Changing a nanobody against a Sphingobium GntR family regulator

The nanobody covered a mostly helical surface on a GntR family transcriptional regulator from Sphingobium, spanning a charged stretch near the start of the chain and a mixed polar and hydrophobic patch farther along. All structures and binding effects described here were predicted by computer, and none was measured.

Target sequence: MKQTDSAQVASQRVADIVAEWILSGRLPPGSRIKQDEIATELHVSRIPVRDALRMLEARGLVTLRPNAGARVARSSGRDMELNYRMREALEPMLLAESLPHLVDIDIERMRETLHALRDAADVETFLPLDRQFHWIAFQRHQAPQLAQAVERLWDTGQSYRRAYAKLALKNGGRILHTEQELYFGAIERRELEIAQSALILHIRRTRTGLSSYGHLIDAEPVIRTSRL

Starting nanobody: QVQLQESGGGLVQSGGSLRLSCAASRNFPLNYESGWYRQAPGNQRELVASIIYESVIKYVDSVKGRFTISRDIAENTVYLQMNSLNPEDTAVYYCKGDEFRSPKIKDYWGKGTQVTVSS

Predicted complex (target, then binder):
Amino acid sequence: MKQTDSAQVASQRVADIVAEWILSGRLPPGSRIKQDEIATELHVSRIPVRDALRMLEARGLVTLRPNAGARVARSSGRDMELNYRMREALEPMLLAESLPHLVDIDIERMRETLHALRDAADVETFLPLDRQFHWIAFQRHQAPQLAQAVERLWDTGQSYRRAYAKLALKNGGRILHTEQELYFGAIERRELEIAQSALILHIRRTRTGLSSYGHLIDAEPVIRTSRL
Amino acid sequence: QVQLQESGGGLVQSGGSLRLSCAASRNFPLNYESGWYRQAPGNQRELVASIIYESVIKYVDSVKGRFTISRDIAENTVYLQMNSLNPEDTAVYYCKGDEFRSPKIKDYWGKGTQVTVSS
């Protein structure tokens, strides 16, 4: 591999790892990204780290300010509203591209994940399982541009998903579990229109539930709820 | 082109321990879920343990408390610490990764490593 290709590979690898740290919550929204610490941990120089941060800014996961350094991106309640409205429009389309191609092992994986979701006791267990549950249903798509758009909405909306998870776990999650059962039952029976309706209902109820808290998302890396 | 490479298998006495490692090349996509499967002669391949990121872990009942799965994201490596081994654990152990972010689901399998537990 030529030296230029090796440098690009290093920058891409750093970007992928830092993106996962952001999505897993190791680097919370609004936190400062310390380039020297990343370089030390990943055993690379500062150059590929800096280049990776520019890639992440282009993806909406990092903000770079000329004189204030790099921070994990933070989103507003207005951004949440638009993110979820786009999900309401695009995810039913993506489901339509995937559902006819799901096979029995996919359905069994969804069932197992659904059962694990019912037992999730904290946000860090809930979030990966919730993503797995939904993305198994999408995974057989043959629409890469649509899937990329939806994935970007999930990635940039991770703080909203954290806020929702806190709400769901605090109140025992009964409505959420009912919504997931209805959705999964339609998927299992290959009833596309019913599955799409259940998915839209879930996304919309989540959006309207989060909107009840006003701008709590704007103020903290971790969403606080006093009423839900 | 992308390869998962298992290591750490071998022959061990009952009650012993082994640690399996599964390394991917630095160009290997970062897996969403990683795991270990095993296949004994005459049986179907079964899940042993899986991990999402570094935290959401699942084990088959027969290995709970004895096996520990872990992941090093920076090194793109998945480990299986196997303690209190018994002859029923004898199998070929396979590493699996998958990626939900690609346009199509890609399952990646290693070539397998033999674990043999003698009485």
């Amino acid at each position: 591999m030529k030296q230029t290709d090796s440098a690009q590979v290093a920058s891409q690898r750093v970007a992928d790892i830092v993106a996962e740290w952001i999505l897993s919550g190791r680097l919370p929204p609004g936190s400062r990204i310390k380039q020297d610490e990343i370089a030390t941990e990943l055993h690379v120089s500062r150059i590929p780290v800096r280049d990776a941060l520019r890639m992440l800014e282009a993806r909406g996961l990092v903000t770079l300010r000329p004189n204030a350094g790099a921070r994990v991106a933070r989103s507003s309640g207005r951004d949440m509203e638009l993110n979820y409205r786009m999900r309401e429009a695009l995810e039913p389309m993506l489901l339509a591209e995937s559902l006819p191609h799901l096979v029995d092992i996919d359905i069994e994986r969804m069932r197992e994940t659904l059962h694990a979701l019912r037992d999730a006791a904290d946000v860090e267990t809930f979030l990966p399982l919730d993503r797995q549950f939904h993305w198994i249903a999408f995974q057989r798509h043959q629409a890469p541009q649509l899937a990329q758009a939806v994935e970007r909405l999930w990635d940039t909306g991770q703080s909203y998903r954290r806020a929702y998870a806190k709400l769901a776990l605090k109140n025992g999650g009964r409505i959420l579990h009912t919504e997931q059962e209805l959705y999964f039952g339609a998927i299992e029976r290959r009833e596309l229109e019913i599955a799409q309706s259940a998915l839209i209902l879930h996304i919309r109820r989540t959006r309207t539930g989060l909107s009840s808290y006003g701008h709590l998302i704007d103020a903290e890396p971790v969403i606080r709820t006093s009423r839900l | 082109q992308v390869q998962l490479q298992e290591s750490g298998g071998g022959l061990v006495q009952s009650g012993g321990s082994l640690r399996l490692s599964c390394a991917a090349s630095r160009n290997f996509p970062l897996n969403y879920e990683s795991g270990w499967y095993r296949q004994a002669p005459g049986n179907q391949r079964e899940l042993v343990a899986s991990i999402i990121y570094e935290s959401v872990i699942k084990y088959v009942d027969s290995v709970k408390g004895r096996f520990t799965i872990s992941r090093d994201i920076a090194e793109n490596t998945v480990y299986l610490q196997m303690n209190s081994l018994n002859p029923e654990d004898t199998a070929v152990y396979y590493c699996k990764g998958d990626e939900f972010r690609s346009p199509k689901i890609k399952d990646y399998w290693g070539k397998g490593t033999q674990v043999t537990v003698s009485s």

Numbering runs sequentially along each chain, without an antibody scheme. At the start, the binder's CDR1 and CDR2 loops lay against target D16, E20, P128 and Q132, while CDR3 reached target Q139, H141 and E151. Each step applied several binder mutations to the running best and was ranked against it.

Step 1. Y32R in CDR1, with R101H and K104V in CDR3, ranked lower than the start. Binder Y32 had packed against target R131 and Q132, R101 had formed a salt bridge with target E151, and K104 had only grazed the surface. The variant could not be placed reliably, but losing that salt bridge and putting arginine beside target R131 were plausible costs.

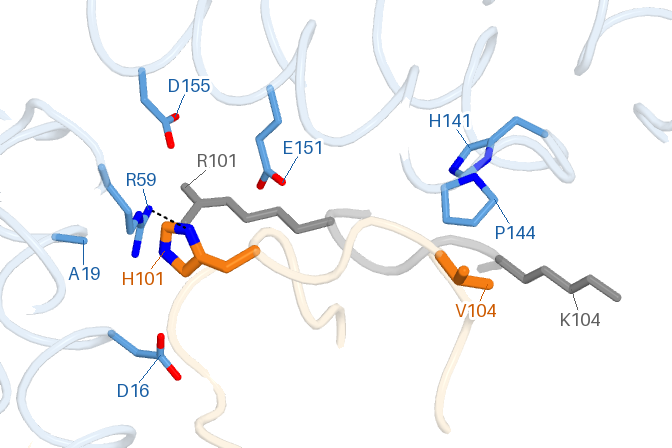
R101H and K104V near target H141 and E151, with old side chains in gray, new ones in orange and target residues in blue. Throughout, dashed lines are the polar contacts of just the one model drawn; the description keeps to bonds found in a majority of the models.

Step 2. E54S in CDR2, with F100M and P103A in CDR3, ranked higher and became the running best. Binder E54 had made no stable contact, whereas serine hydrogen-bonded to target E20, perhaps helped by the removal of a like charge. The binder shifted: position 100 left target R109, I136 and Q139 for W135, and position 103 left H141 and P144 for W135 and A147. Binder R101 gained a salt bridge with target D16, while binder K58 lost one with target E112. No single mutation could take the credit.

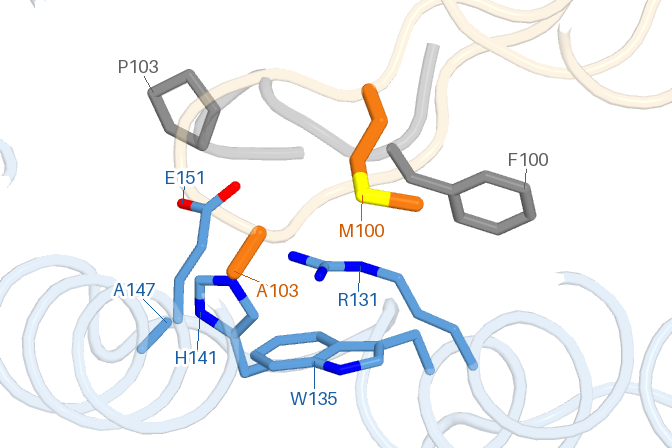
P103A and F100M near target W135 and A147, with the old binder laid onto the new pose.

Step 3. Combining P29N, I52L and A103R gave a much lower rank. Binder P29 in CDR1 and I52 in CDR2 had made only marginal contact, while A103 had rested on target W135 and A147. No dependable pose emerged, though a long, charged arginine may have suited that nonpolar spot poorly.

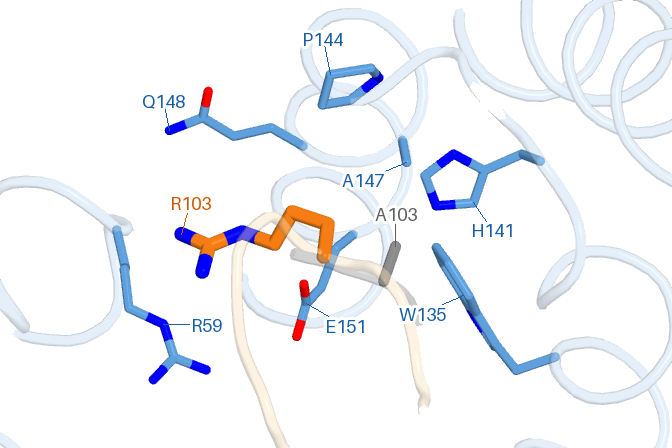
A103R near target W135, A147 and E151.

Step 4. R26Y, I52P and S102R ranked far lower, leaving the binding mode uncertain. Binder R26 in CDR1 had brushed target R13, and S102 in CDR3 had hydrogen-bonded to target H141 and Q148. Arginine removed the serine hydroxyl, and proline, lacking a backbone NH, may have distorted CDR2.

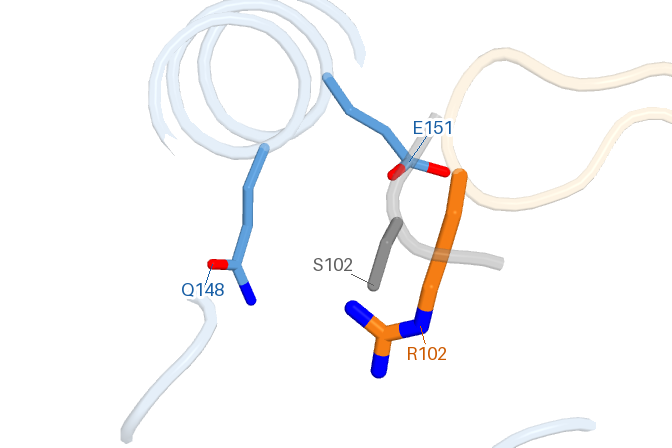
S102R beside target Q148 and E151.

Step 5. With N27R, Y32R and I105M, the design fell far below the running best. Binder N27, Y32 and I105 had packed on target V9, Q132 and Q139, respectively. The new contacts could not be established, but the added arginines may have been repelled by target R13 and R131.

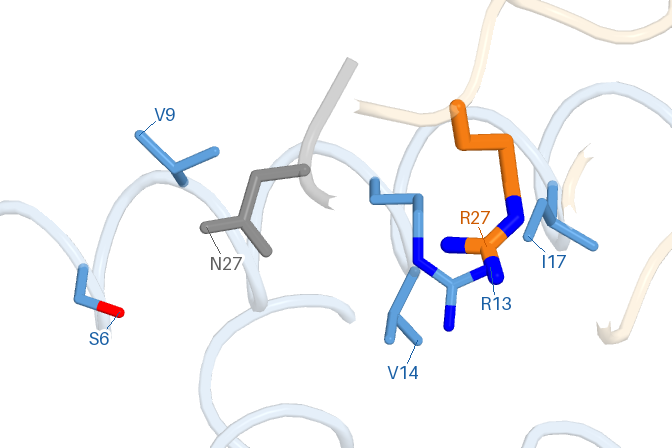
N27R near target V9 and R13, with the variant laid onto the earlier pose.

Step 6. E99R, M100F and A103P, all in CDR3, ranked much lower and yielded no trustworthy pose. Binder M100 and A103 had both leaned on target W135, so restoring the starting residues may have undone that fit. However, E99R also reversed a charge at a position without lasting contact, so the reversions were not tested alone.

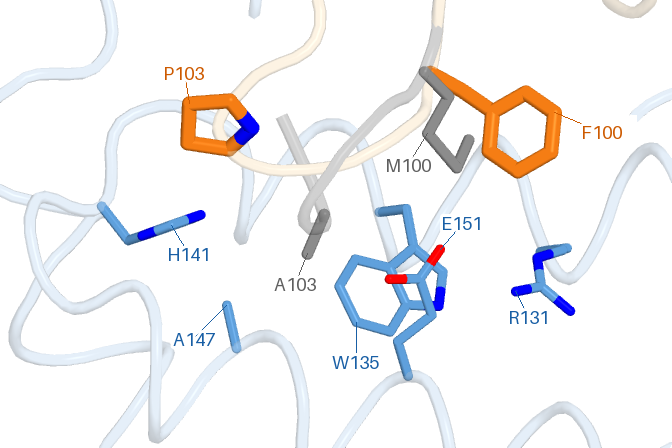
A103P and M100F near target W135 and A147, with the variant laid onto the earlier pose.

Step 7. S54G, V56A and A103R also ranked far lower. In CDR2, binder S54 had hydrogen-bonded to target E20, and V56 had covered target T125, P128 and L129. Alanine offered less nonpolar surface there, and arginine again replaced the small residue facing target W135. With the pose unresolved, these remained only possible causes.

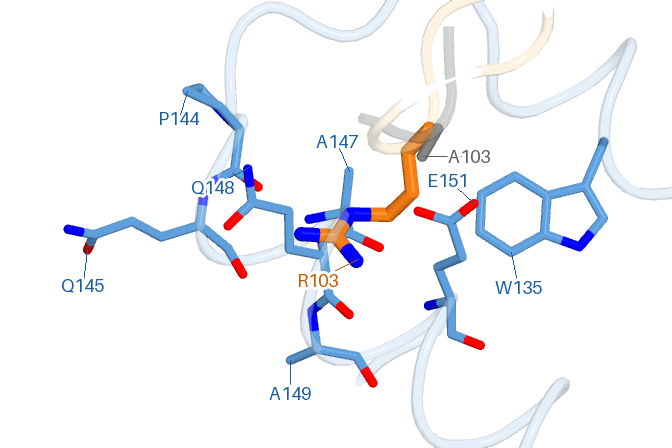
A103R near target W135, Q148 and E151, with the variant laid onto the earlier pose.

Step 8. The variant carrying N27K, A103L and K104T ranked far lower. Binder N27 had touched target V9, A103 had touched W135 and A147, and K104 had packed on H141 and hydrogen-bonded to its backbone. Leucine kept position 103 nonpolar, but the model settled on no clear pose, so its fit could not be judged apart from the other mutations.

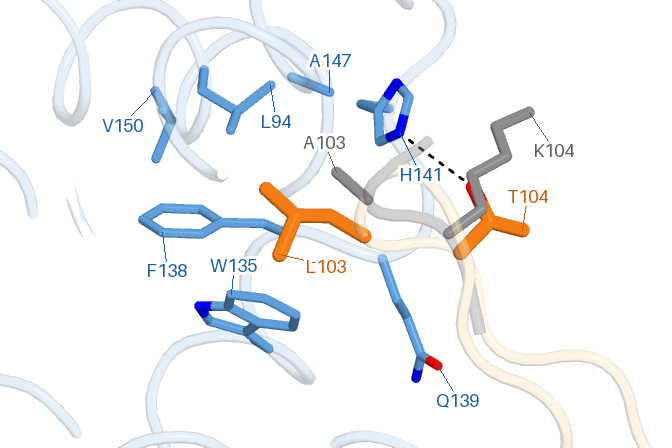
A103L and K104T near target W135, F138 and H141.

Step 9. N27S, Y32A and I52L dropped the rank sharply. Binder N27 and Y32, which had lain against target V9 and Q132, both became smaller, while the lightly engaged I52 changed shape. Lost packing in CDR1 was one possible reason, although no reliable complex was available to check it.

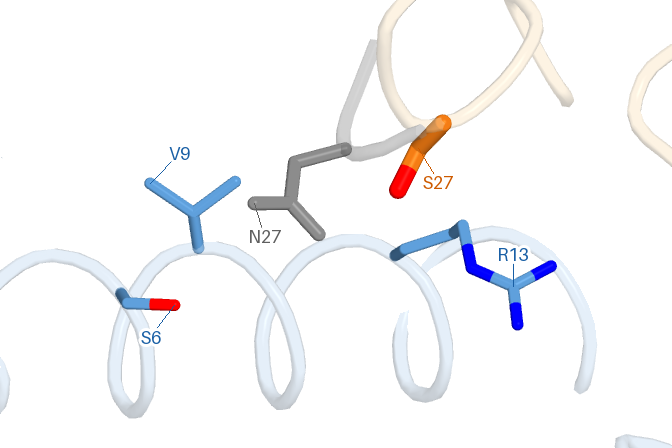
N27S near target S6, V9 and R13, with the variant laid onto the earlier pose.

Step 10. E33V, K58A and I105L ranked much lower, with the binder's placement in doubt. Binder E33 in CDR1 had made a salt bridge with target R109 and a hydrogen bond with Q132, neither of which a valine side chain can form. Binder K58 had been free of steady contact, and I105 had packed on target Q139. The missing carboxylate was a likely contributor.

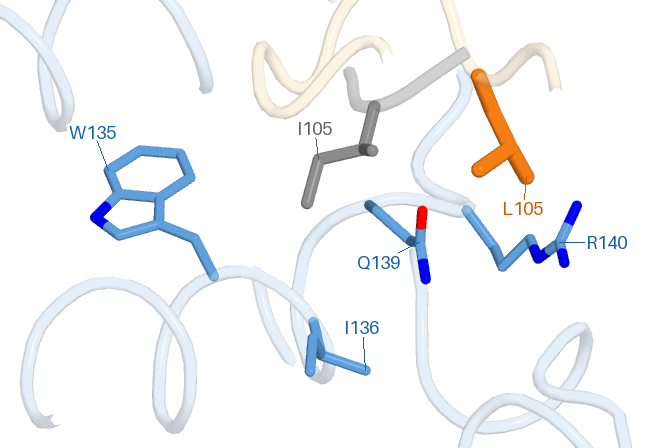
I105L near target I136 and Q139, with the variant laid onto the earlier pose.

Step 11. L30F, Y53W and S102L ranked far higher, replacing the step 2 design as the running best. Binder Y53 in CDR2 had packed on target E20 and P128, and the larger tryptophan extended this to L23 and S24. Binder L102 kept a backbone hydrogen bond to target H141, added one to E151, and packed on Q148 where serine had hydrogen-bonded. Position 30 in CDR1 had no stable contact before or after. Broader packing probably helped, though the three effects were not separated.

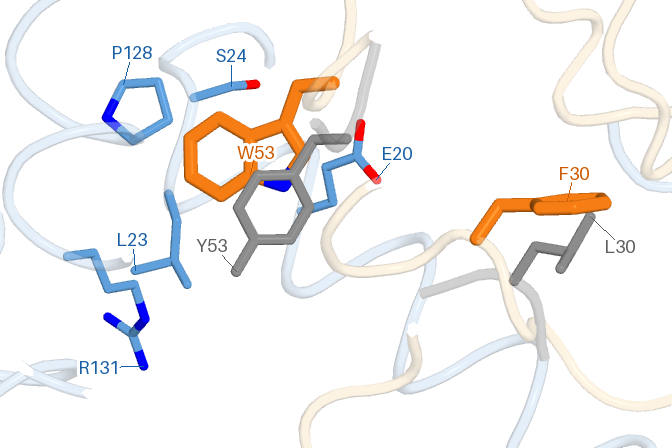
Y53W and L30F, shown with target E20, L23, S24 and P128.

Step 12. S54G, K58R and A103F ranked higher and were carried forward. In the step 11 design, binder A103 had only skimmed the target, whereas phenylalanine packed against target L94, W135, F138, H141, A147, V150 and E151. Binder S54 had already lost its steady contact, and G54 and R58 merely brushed target E20 and E112. Filling a largely hydrophobic pocket was the likeliest explanation, although CDR1 also rearranged, with binder R26 bonding to the backbone of target H43.

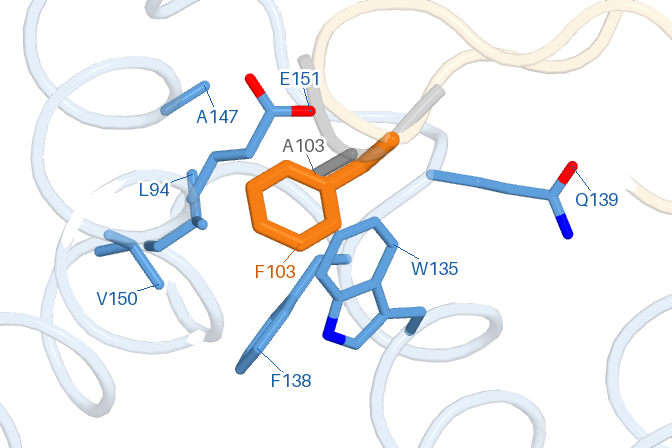
A103F among target L94, W135, F138, A147 and V150.

Step 13. F28L, Y32F and R58M ranked far lower. Binder Y32 had hydrogen-bonded to target Q132, and phenylalanine lost that bond despite packing on Q132, W135 and I136. Positions 28 and 58 were peripheral before and after, but binder R26 lost its bond to target H43, and N27 left target V9 and A10. Extra nonpolar contact apparently did not offset these losses.

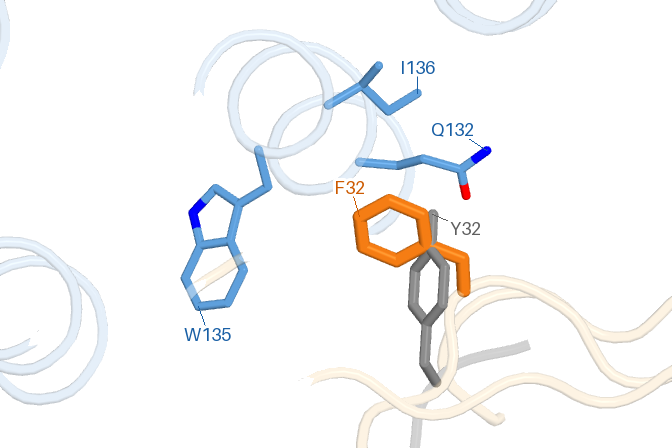
Y32F beside target Q132, W135 and I136.

Step 14. R26I, G54I and F103I lowered the rank. Binder I103 reached only target A147 and Q148, abandoning most of the pocket that phenylalanine had filled. Binder I26 lost the hydrogen bonds to target R13 and H43, I54 made only glancing contact, and the pose shifted. Isoleucine, being shorter and branched, seemed a poor substitute for the flat ring at 103.

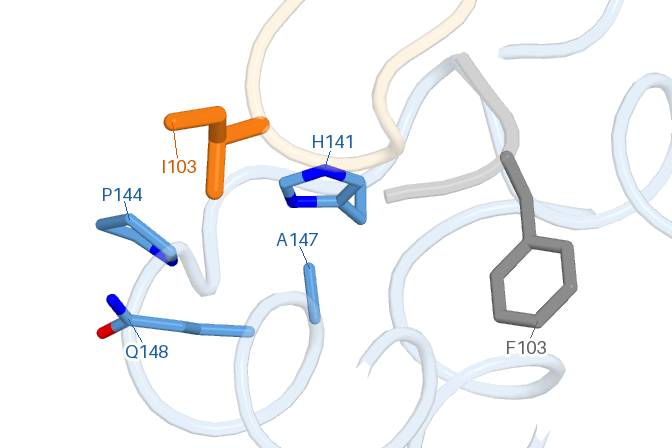
F103I near target A147 and Q148, with the old binder laid onto the new pose.

Step 15. R26H, F30L and I52P ranked far lower and produced no credible pose. Binder R26 had bonded to target R13 and H43, I52 had packed on target Q132, and F30 had lacked steady contact. Histidine may have been too short to reach the H43 backbone, and proline may again have strained CDR2.

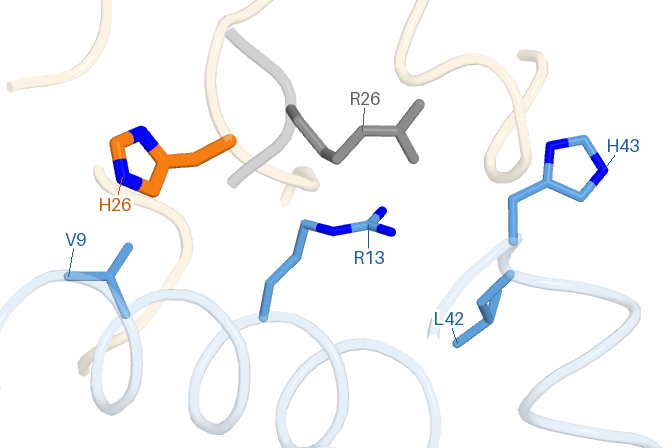
R26H near target R13 and H43, with the variant laid onto the earlier pose.

The step 12 design was the best overall. It carried L30F, Y53W, E54G, K58R, F100M, S102L and P103F, ranked far higher than the start and had a confidently predicted interface.

Final nanobody: QVQLQESGGGLVQSGGSLRLSCAASRNFPFNYESGWYRQAPGNQRELVASIIWGSVIRYVDSVKGRFTISRDIAENTVYLQMNSLNPEDTAVYYCKGDEMRLFKIKDYWGKGTQVTVSS

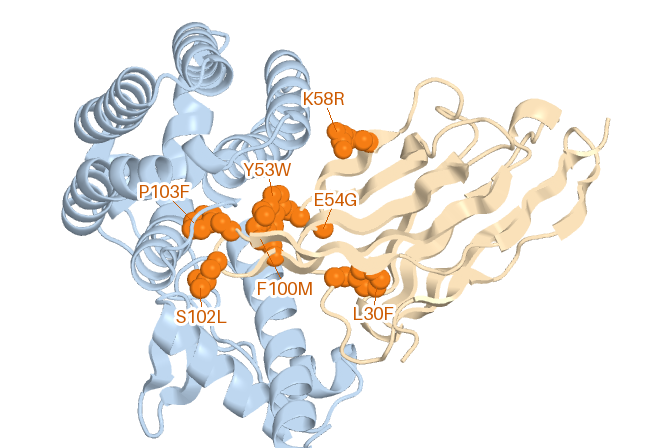
The final complex, with the target in pale blue, the binder in pale orange and side chains differing from the start as orange spheres.

Taken together, the predictions favored an aromatic ring at binder position 103, in the pocket lined by target L94, W135, F138, A147 and V150. Around it, they favored nonpolar M100 on target W135 and L102 on A147 and Q148, with K104 bonding to the H141 backbone. In CDR2, they favored a large aromatic at 53, which ended up against target P128, R131 and W135, and valine at 56 on P128 and L129. The polar anchors were binder Y32 on target Q132, R26 on target R13 and H43, and the arginines R101 and framework R71 paired with target D16 and E20.

The predictions disfavored variants with arginine or aliphatic branched side chains at 103, proline or leucine at 52, or replacements for Y32 or R26. Because every mutation was tested alongside others, these preferences remained inferences about combinations.